A nanobody against a DUF3775 domain-containing protein

The target was the DUF3775 domain-containing protein of Thiohalomonas denitrificans.

Target sequence: MIELNPDIVRAVIERAREFQAQDSVVFPDEQTIPSDDAEWAMQVVAGHDEDTVLEEGRTLIDDLEPDQQVTLMALMWVGRGDFAPEEWEEALEQGRDLYADNTADILFSTPMVSDYLEEGLAALGYQE

Starting nanobody, numbered sequentially along the chain: EVQLVESGGGLVQAGGSLRLSCVASGIISLNGAMAWYRQPPGNERDWVATITRFSTVYADSVKGRFTVSRDNAKNTLYLQMNSLEPEDTATYYCWDNDRPIWGQGTLVTVSS

Co-folded model of the target and the binder:
Amino acid sequence: MIELNPDIVRAVIERAREFQAQDSVVFPDEQTIPSDDAEWAMQVVAGHDEDTVLEEGRTLIDDLEPDQQVTLMALMWVGRGDFAPEEWEEALEQGRDLYADNTADILFSTPMVSDYLEEGLAALGYQE
Amino acid sequence: EVQLVESGGGLVQAGGSLRLSCVASGIISLNGAMAWYRQPPGNERDWVATITRFSTVYADSVKGRFTVSRDNAKNTLYLQMNSLEPEDTATYYCWDNDRPIWGQGTLVTVSS
Repeated sequence: MIELNPDIVRAVIERAREFQAQDSVVFPDEQTIPSDDAEWAMQVVAGHDEDTVLEEGRTLIDDLEPDQQVTLMALMWVGRGDFAPEEWEEALEQGRDLYADNTADILFSTPMVSDYLEEGLAALGYQE
Repeated sequence: EVQLVESGGGLVQAGGSLRLSCVASGIISLNGAMAWYRQPPGNERDWVATITRFSTVYADSVKGRFTVSRDNAKNTLYLQMNSLEPEDTATYYCWDNDRPIWGQGTLVTVSS
């Protein structure tokens, strides 16, 4: 049993998906919309502040107790396959050894982190 | 298999500078997190700095003196250490979140 409410993990998953989807979206628009034609029908919202989504995710994670932040790191590693589910205590120990004020930044910078967190929950016996 | 190899350590006078390098021998995530940790003689390992694709974060004890950077084309992580103090004496380790793995360390000695 993990020492973190799975609903909190699911909230982290949702924030990471939102952040990573916005971070990677690029649309080509120069072929059809010259500046002197004055239209913006296919533009991505260029003024969108990606820092707001990241800041919200940081707040969610930073408000967790250190042991809970360690649990998120261990879940990602198990879900990614770095540790087997039977090695859960080893993953937690590594997380404790590494714990610093960087958990949110590590998680949100990890490609596919939402899938890894879901797979970690499932591997430890938690269903969607 | 990925291996991390640190280099650039040595003996330096207080107030001096060193640049550490950490070269990854395999393919690592270009957007993943890497970090520096250090272990002073006879003490626990301490976090120094972390770099991701969108951020750098430093321990309070090194802010303003140390700069972490990364050259993804060379699979190399750097730590520029300025204004070194005797308390910075430690073995410096690089860490990579991909598996997670540690390097073997490079010793930095700062003499007063």

All structures and binding outcomes here came from prediction, and none from measurement.

The first round made p.Phe54Val in the binder's CDR2, where the ring had rested against target Phe19, Leu54, Phe108 and Ser109. The mutation was predicted to be damaging. Valine kept only Phe19 and the binder shifted, probably because a short side chain could not fill this largely hydrophobic patch.

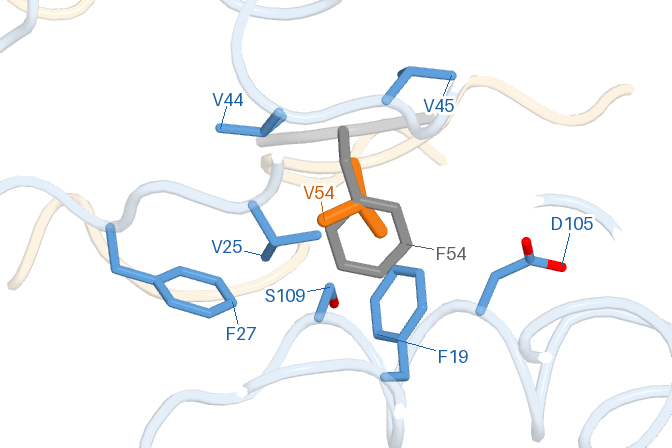
The p.Phe54Val site (old side chain gray, new orange, target blue), with the old binder laid onto the new pose near target Phe19, Val25 and Phe27. Dashes in these pictures mark polar contacts in a single prediction; the description keeps to bonds found in a majority of the models.

Round two tried p.Thr50Ile, replacing a CDR2 threonine that hydrogen-bonded to target Asn102. The variant was expected to be a far weaker binder than the parent, still the starting design. Isoleucine met target Leu98 instead, and the pose moved, suggesting that the lost hydroxyl, the added bulk or both mattered.

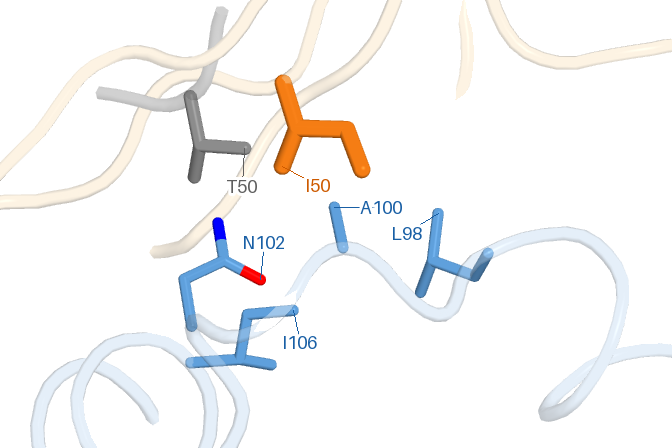
The p.Thr50Ile site with target Leu98, Ala100, Asn102 and Ile106.

In round three, p.Phe54Ser removed the ring from the patch around target Phe19 and Phe108. This was predicted to be severely damaging. No reliable pose emerged, but a small polar residue would plausibly cover that surface even less well than valine.

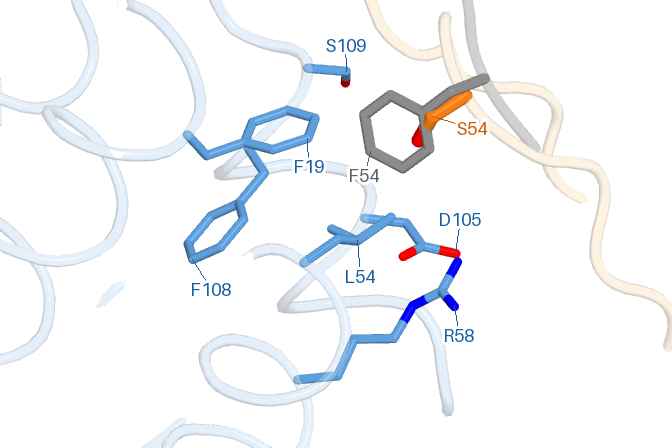
The p.Phe54Ser variant laid onto the parent's pose, near target Phe19, Leu54 and Phe108.

Round four paired p.Phe54Leu, at the same patch, with p.Arg99His in CDR3, where arginine had grazed target Arg80. The pair was predicted to be tolerated, with no gain, and the parent stayed. Leucine retained target Phe19, Phe108 and Ser109, while histidine found no lasting partner. A sizeable hydrophobic side chain apparently sufficed at binder position 54, even without a ring.

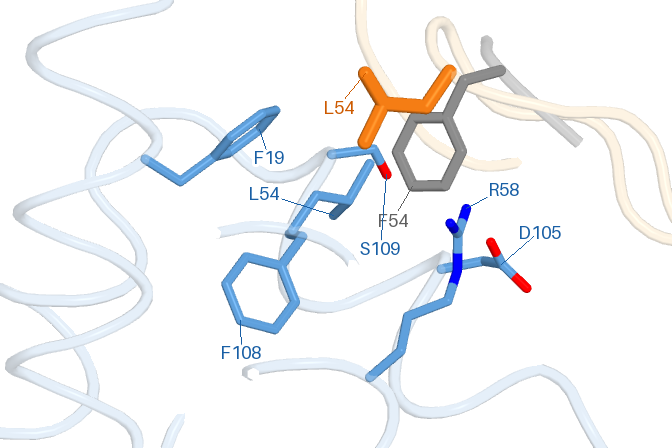
The p.Phe54Leu site with target Phe19, Phe108 and Ser109.

Round five introduced p.Asn97Thr in CDR3. The asparagine had hydrogen-bonded to target Trp77 and, through its backbone, to Arg80. A much weaker binder was expected. The complex could not be placed with confidence; perhaps threonine, branching close to the backbone, lacked the reach or disturbed the loop.

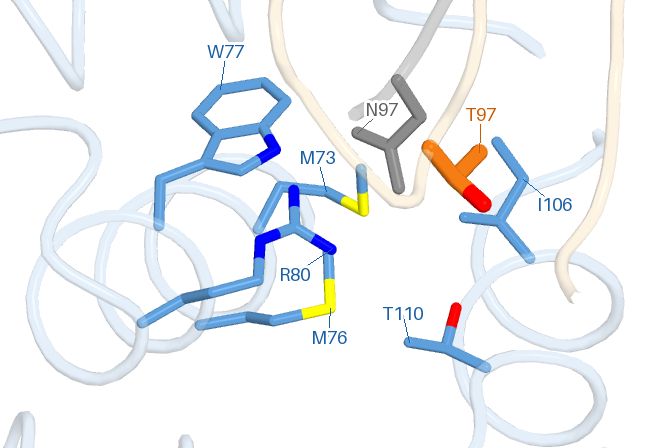
The p.Asn97Thr site with target Trp77, Arg80 and Ile106.

With p.Thr50Gln, round six again replaced the threonine bonded to target Asn102. The change was predicted to be highly damaging and gave no dependable pose. Since glutamine can also form hydrogen bonds, polarity alone seemed insufficient, and the site probably had little room to spare.

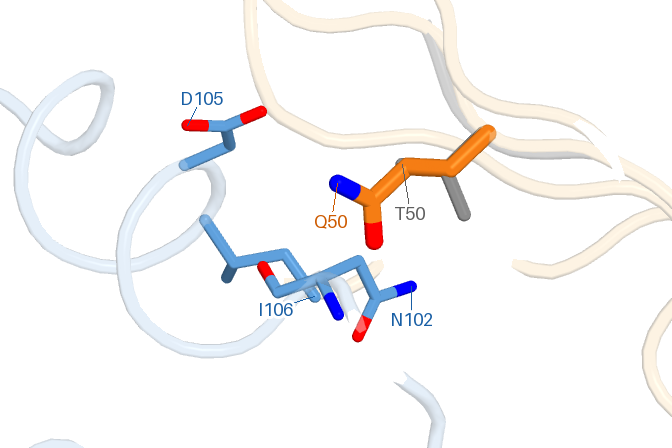
The p.Thr50Gln variant laid onto the parent's pose, near target Asn102, Asp105 and Ile106.

Round seven combined p.Thr50Ser and p.Ser55Gly, at CDR2 residues that hydrogen-bonded to target Asn102 and Asp105, respectively. This design was expected to be a weaker binder. The new serine preserved the Asn102 bond, whereas glycine made no stable contact. Losing the Asp105 bond was a likely cost, though it could not be separated from losing threonine's packing.

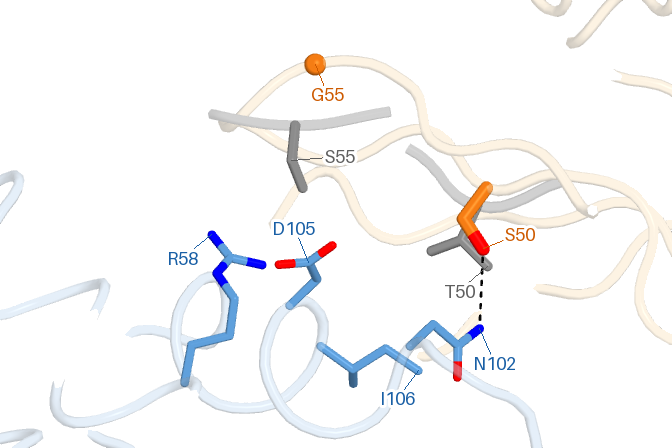
The p.Thr50Ser and p.Ser55Gly sites with target Asn102 and Asp105.

Round eight brought p.Arg53Val in CDR2 and p.Asp98Glu in CDR3. The arginine had formed a salt bridge with target Asp23, and the aspartate had brushed target Arg80 and Asp82. Together they were predicted to be advantageous, and the variant became the parent. Valine lay against target Phe27 and Pro28, glutamate only skimmed Arg80, and binder Tyr37 gained a hydrogen bond to target Asn102. Nonpolar packing may have outweighed the salt bridge, but neither mutation was tested alone.

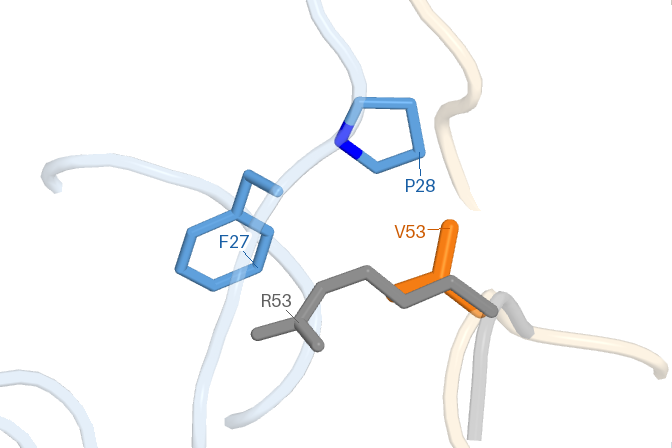
The p.Arg53Val site, with the old binder laid onto the new pose near target Phe27 and Pro28.

Round nine made p.Trp95Gly and p.Asn97Lys in CDR3. In the new parent, the tryptophan contacted target Leu98 and Ile106, while the asparagine touched Ile106 and hydrogen-bonded to Trp77, Thr110 and Arg80. The combination was predicted to be very damaging. Glycine lost the packing and the binder moved, although lysine formed backbone-mediated bonds with target Trp77 and Leu98. A cavity left by the indole, a poorly accommodated charge or both could have been responsible.

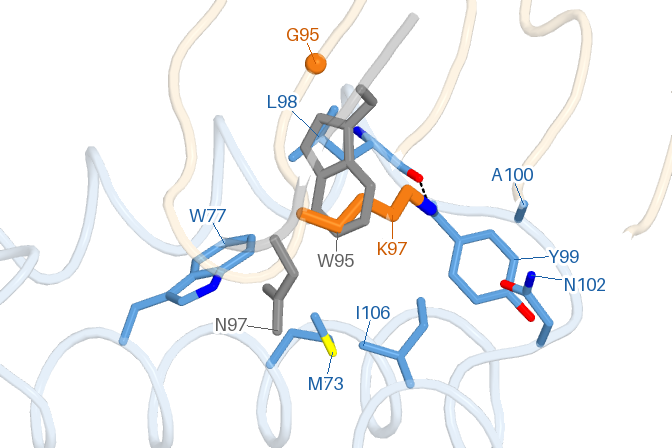
The p.Trp95Gly and p.Asn97Lys sites with target Trp77, Leu98 and Ile106.

In round ten, p.Ile51Thr altered a CDR2 residue without a consistent target partner, and p.Arg99Lys one at the fringe of target Arg80 and Asp82. Predicted binding was essentially unchanged, so neither was kept. Both replacements remained as peripheral as their predecessors, which probably explained the tolerance.

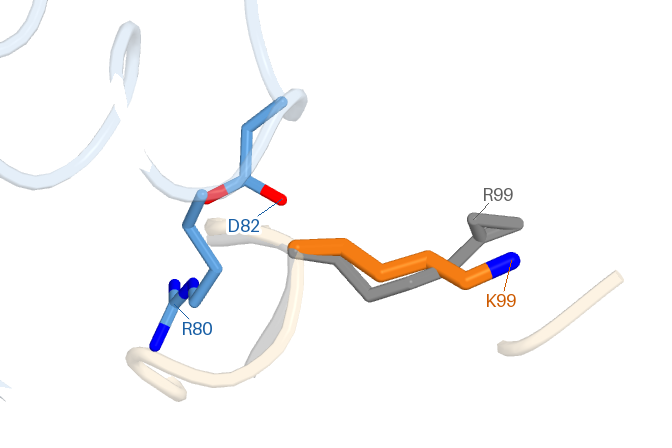
The p.Arg99Lys site with target Arg80 and Asp82.

Round eleven tested p.Pro100Leu in CDR3, where proline sat against target Trp77 and Gln94. The result was expected to be a stronger binder and took over as parent. Leucine touched target Trp77 and Asp82, and may have covered the tryptophan better or relaxed the loop. Contacts elsewhere were both gained and lost, leaving the cause uncertain.

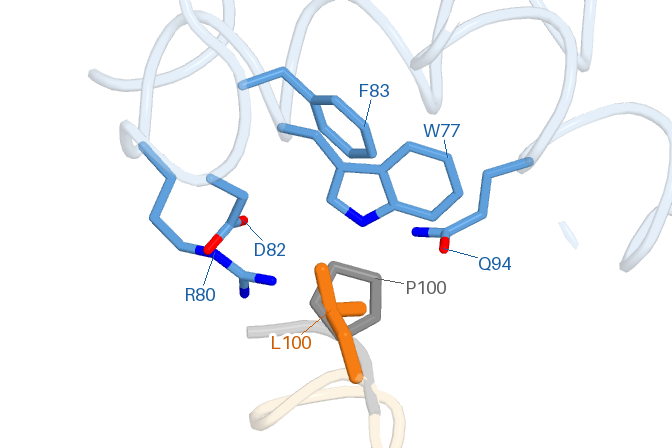
The p.Pro100Leu site with target Trp77, Asp82 and Gln94.

In round twelve, p.Leu100Val shortened that same side chain beside target Trp77 and Asp82. It was predicted to be damaging. Valine kept both partners and added Gln94, so the contacts did not explain the decline; leucine's longer shape may simply have fitted better.

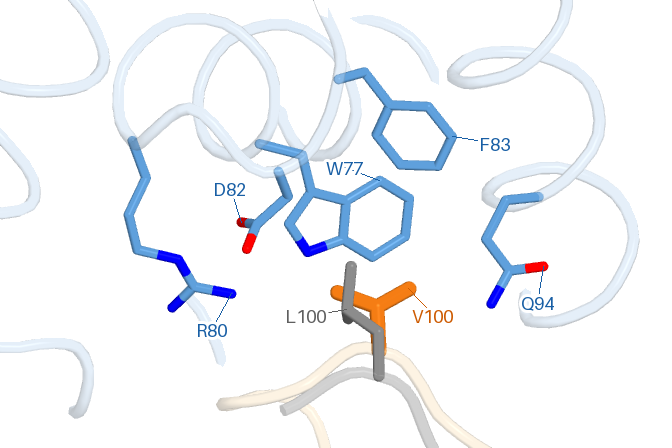
The p.Leu100Val site with target Trp77, Asp82 and Gln94.

Round thirteen applied p.Val53Leu to the residue lying on target Phe27 and Pro28. The mutation was predicted to be tolerated without benefit, and the parent was retained. Leucine held both contacts and added a backbone hydrogen bond to target Gln43. Either aliphatic residue seemed to suit these two rings.

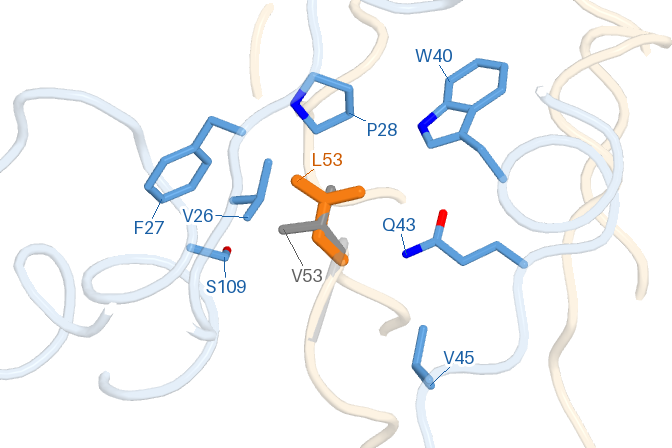
The p.Val53Leu site with target Phe27, Pro28 and Gln43.

Round fourteen joined p.Asn31Ser in CDR1 with p.Ser55Leu. The old residues had hydrogen-bonded to the backbone of target Pro28 and to Asp105, respectively. A weaker binder was expected. Both bonds gave way to simple packing, serine against target Pro28 and Pro111, and leucine against Asp105. As in round seven, the carboxylate may have missed its hydroxyl partner, but again two mutations shared the result.

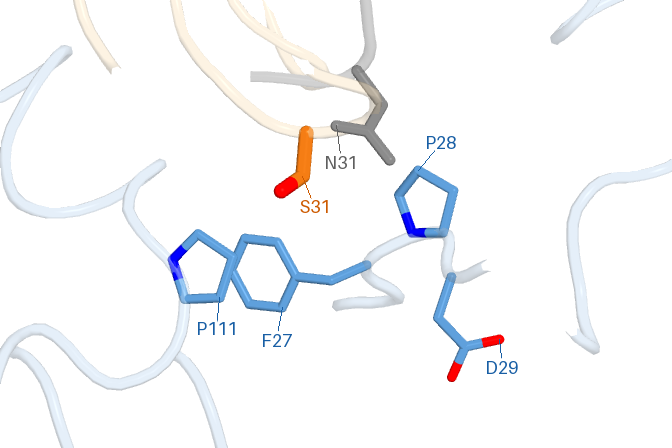
The p.Asn31Ser site with target Phe27, Pro28, Asp29 and Pro111.

Round fifteen made p.Val57Leu in CDR2, where valine touched target Asp105, and p.Asn97Tyr, where asparagine now touched target Ile106 and bonded through its backbone to Arg80. The pair was predicted to be advantageous and was carried forward. Leucine spanned target Asn102 and Asp105, while tyrosine kept the earlier contacts and added a hydrogen bond to Asn102. Binder Phe54 also regained target Leu54 and Phe108. The longer side chains may have filled out the interface around Asn102, though their separate contributions were unknown.

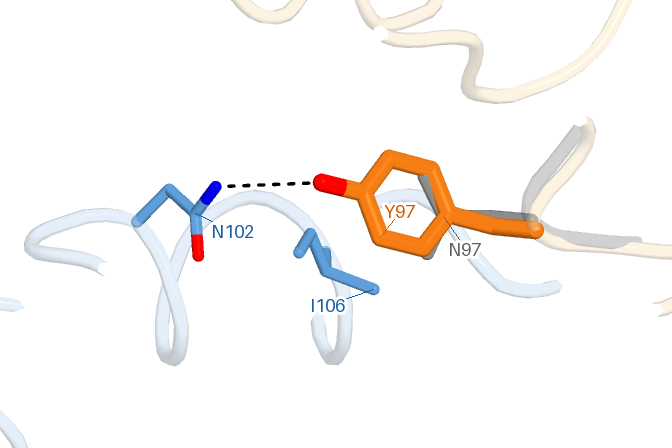
The p.Asn97Tyr site with target Asn102 and Ile106.

Round sixteen coupled p.Leu57Tyr, beside target Asn102 and Asp105, with p.Leu100Ala, beside target Trp77 and Asp82. This variant was expected to be a far weaker binder. Both positions kept their neighbours, and tyrosine added a hydrogen bond to Asp105, but binder Ser55 and Tyr97 lost their bonds to target Asp105 and Arg80. The new ring may have displaced the serine, and alanine may have covered too little of Trp77.

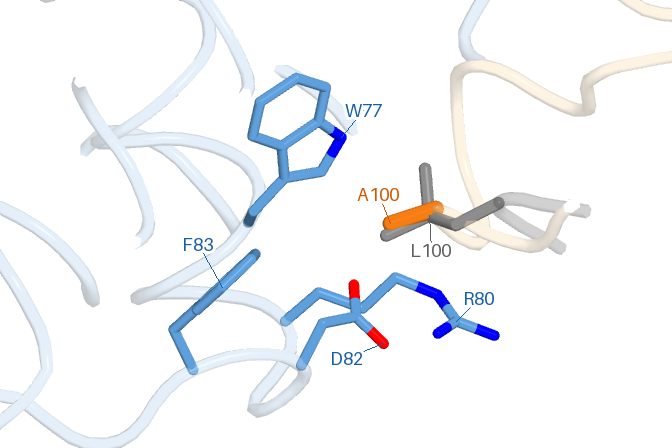
The p.Leu100Ala site with target Trp77, Arg80, Asp82 and Phe83.

The best design was that of round fifteen, carrying p.Arg53Val, p.Val57Leu, p.Asn97Tyr, p.Asp98Glu and p.Pro100Leu. It was expected to be a far stronger binder than the starting nanobody, and its interface was modelled with confidence.

Final sequence: EVQLVESGGGLVQAGGSLRLSCVASGIISLNGAMAWYRQPPGNERDWVATITVFSTLYADSVKGRFTVSRDNAKNTLYLQMNSLEPEDTATYYCWDYERLIWGQGTLVTVSS

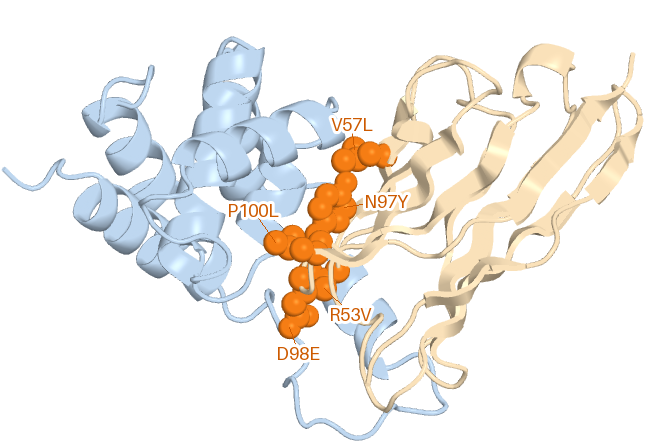
The whole final complex, with the target pale blue, the binder pale orange and the side chains that differ from the start as orange spheres.

Against this target, the predictions favored hydrophobic contacts around a polar centre. In the binder, that meant phenylalanine or leucine at 54 for target Phe19 and Phe108, valine or leucine at 53 for target Phe27 and Pro28, and leucine at 100 for target Trp77. At the centre, they favored the small hydroxyl-bearing binder residues Thr50 and Ser55 for target Asn102 and Asp105, joined by the binder pair Leu57 and Tyr97. Binder Tyr37, Trp95 and Trp102 provided aromatic cover for target Leu98, while binder positions 51 and 99 accepted the changes tried. The predictions argued against larger residues at binder position 50, small ones at 54 or 100, and threonine at 97. On the evidence of paired mutations only, they also disfavored giving up Ser55 or Trp95, or placing tyrosine at 57 or lysine at 97.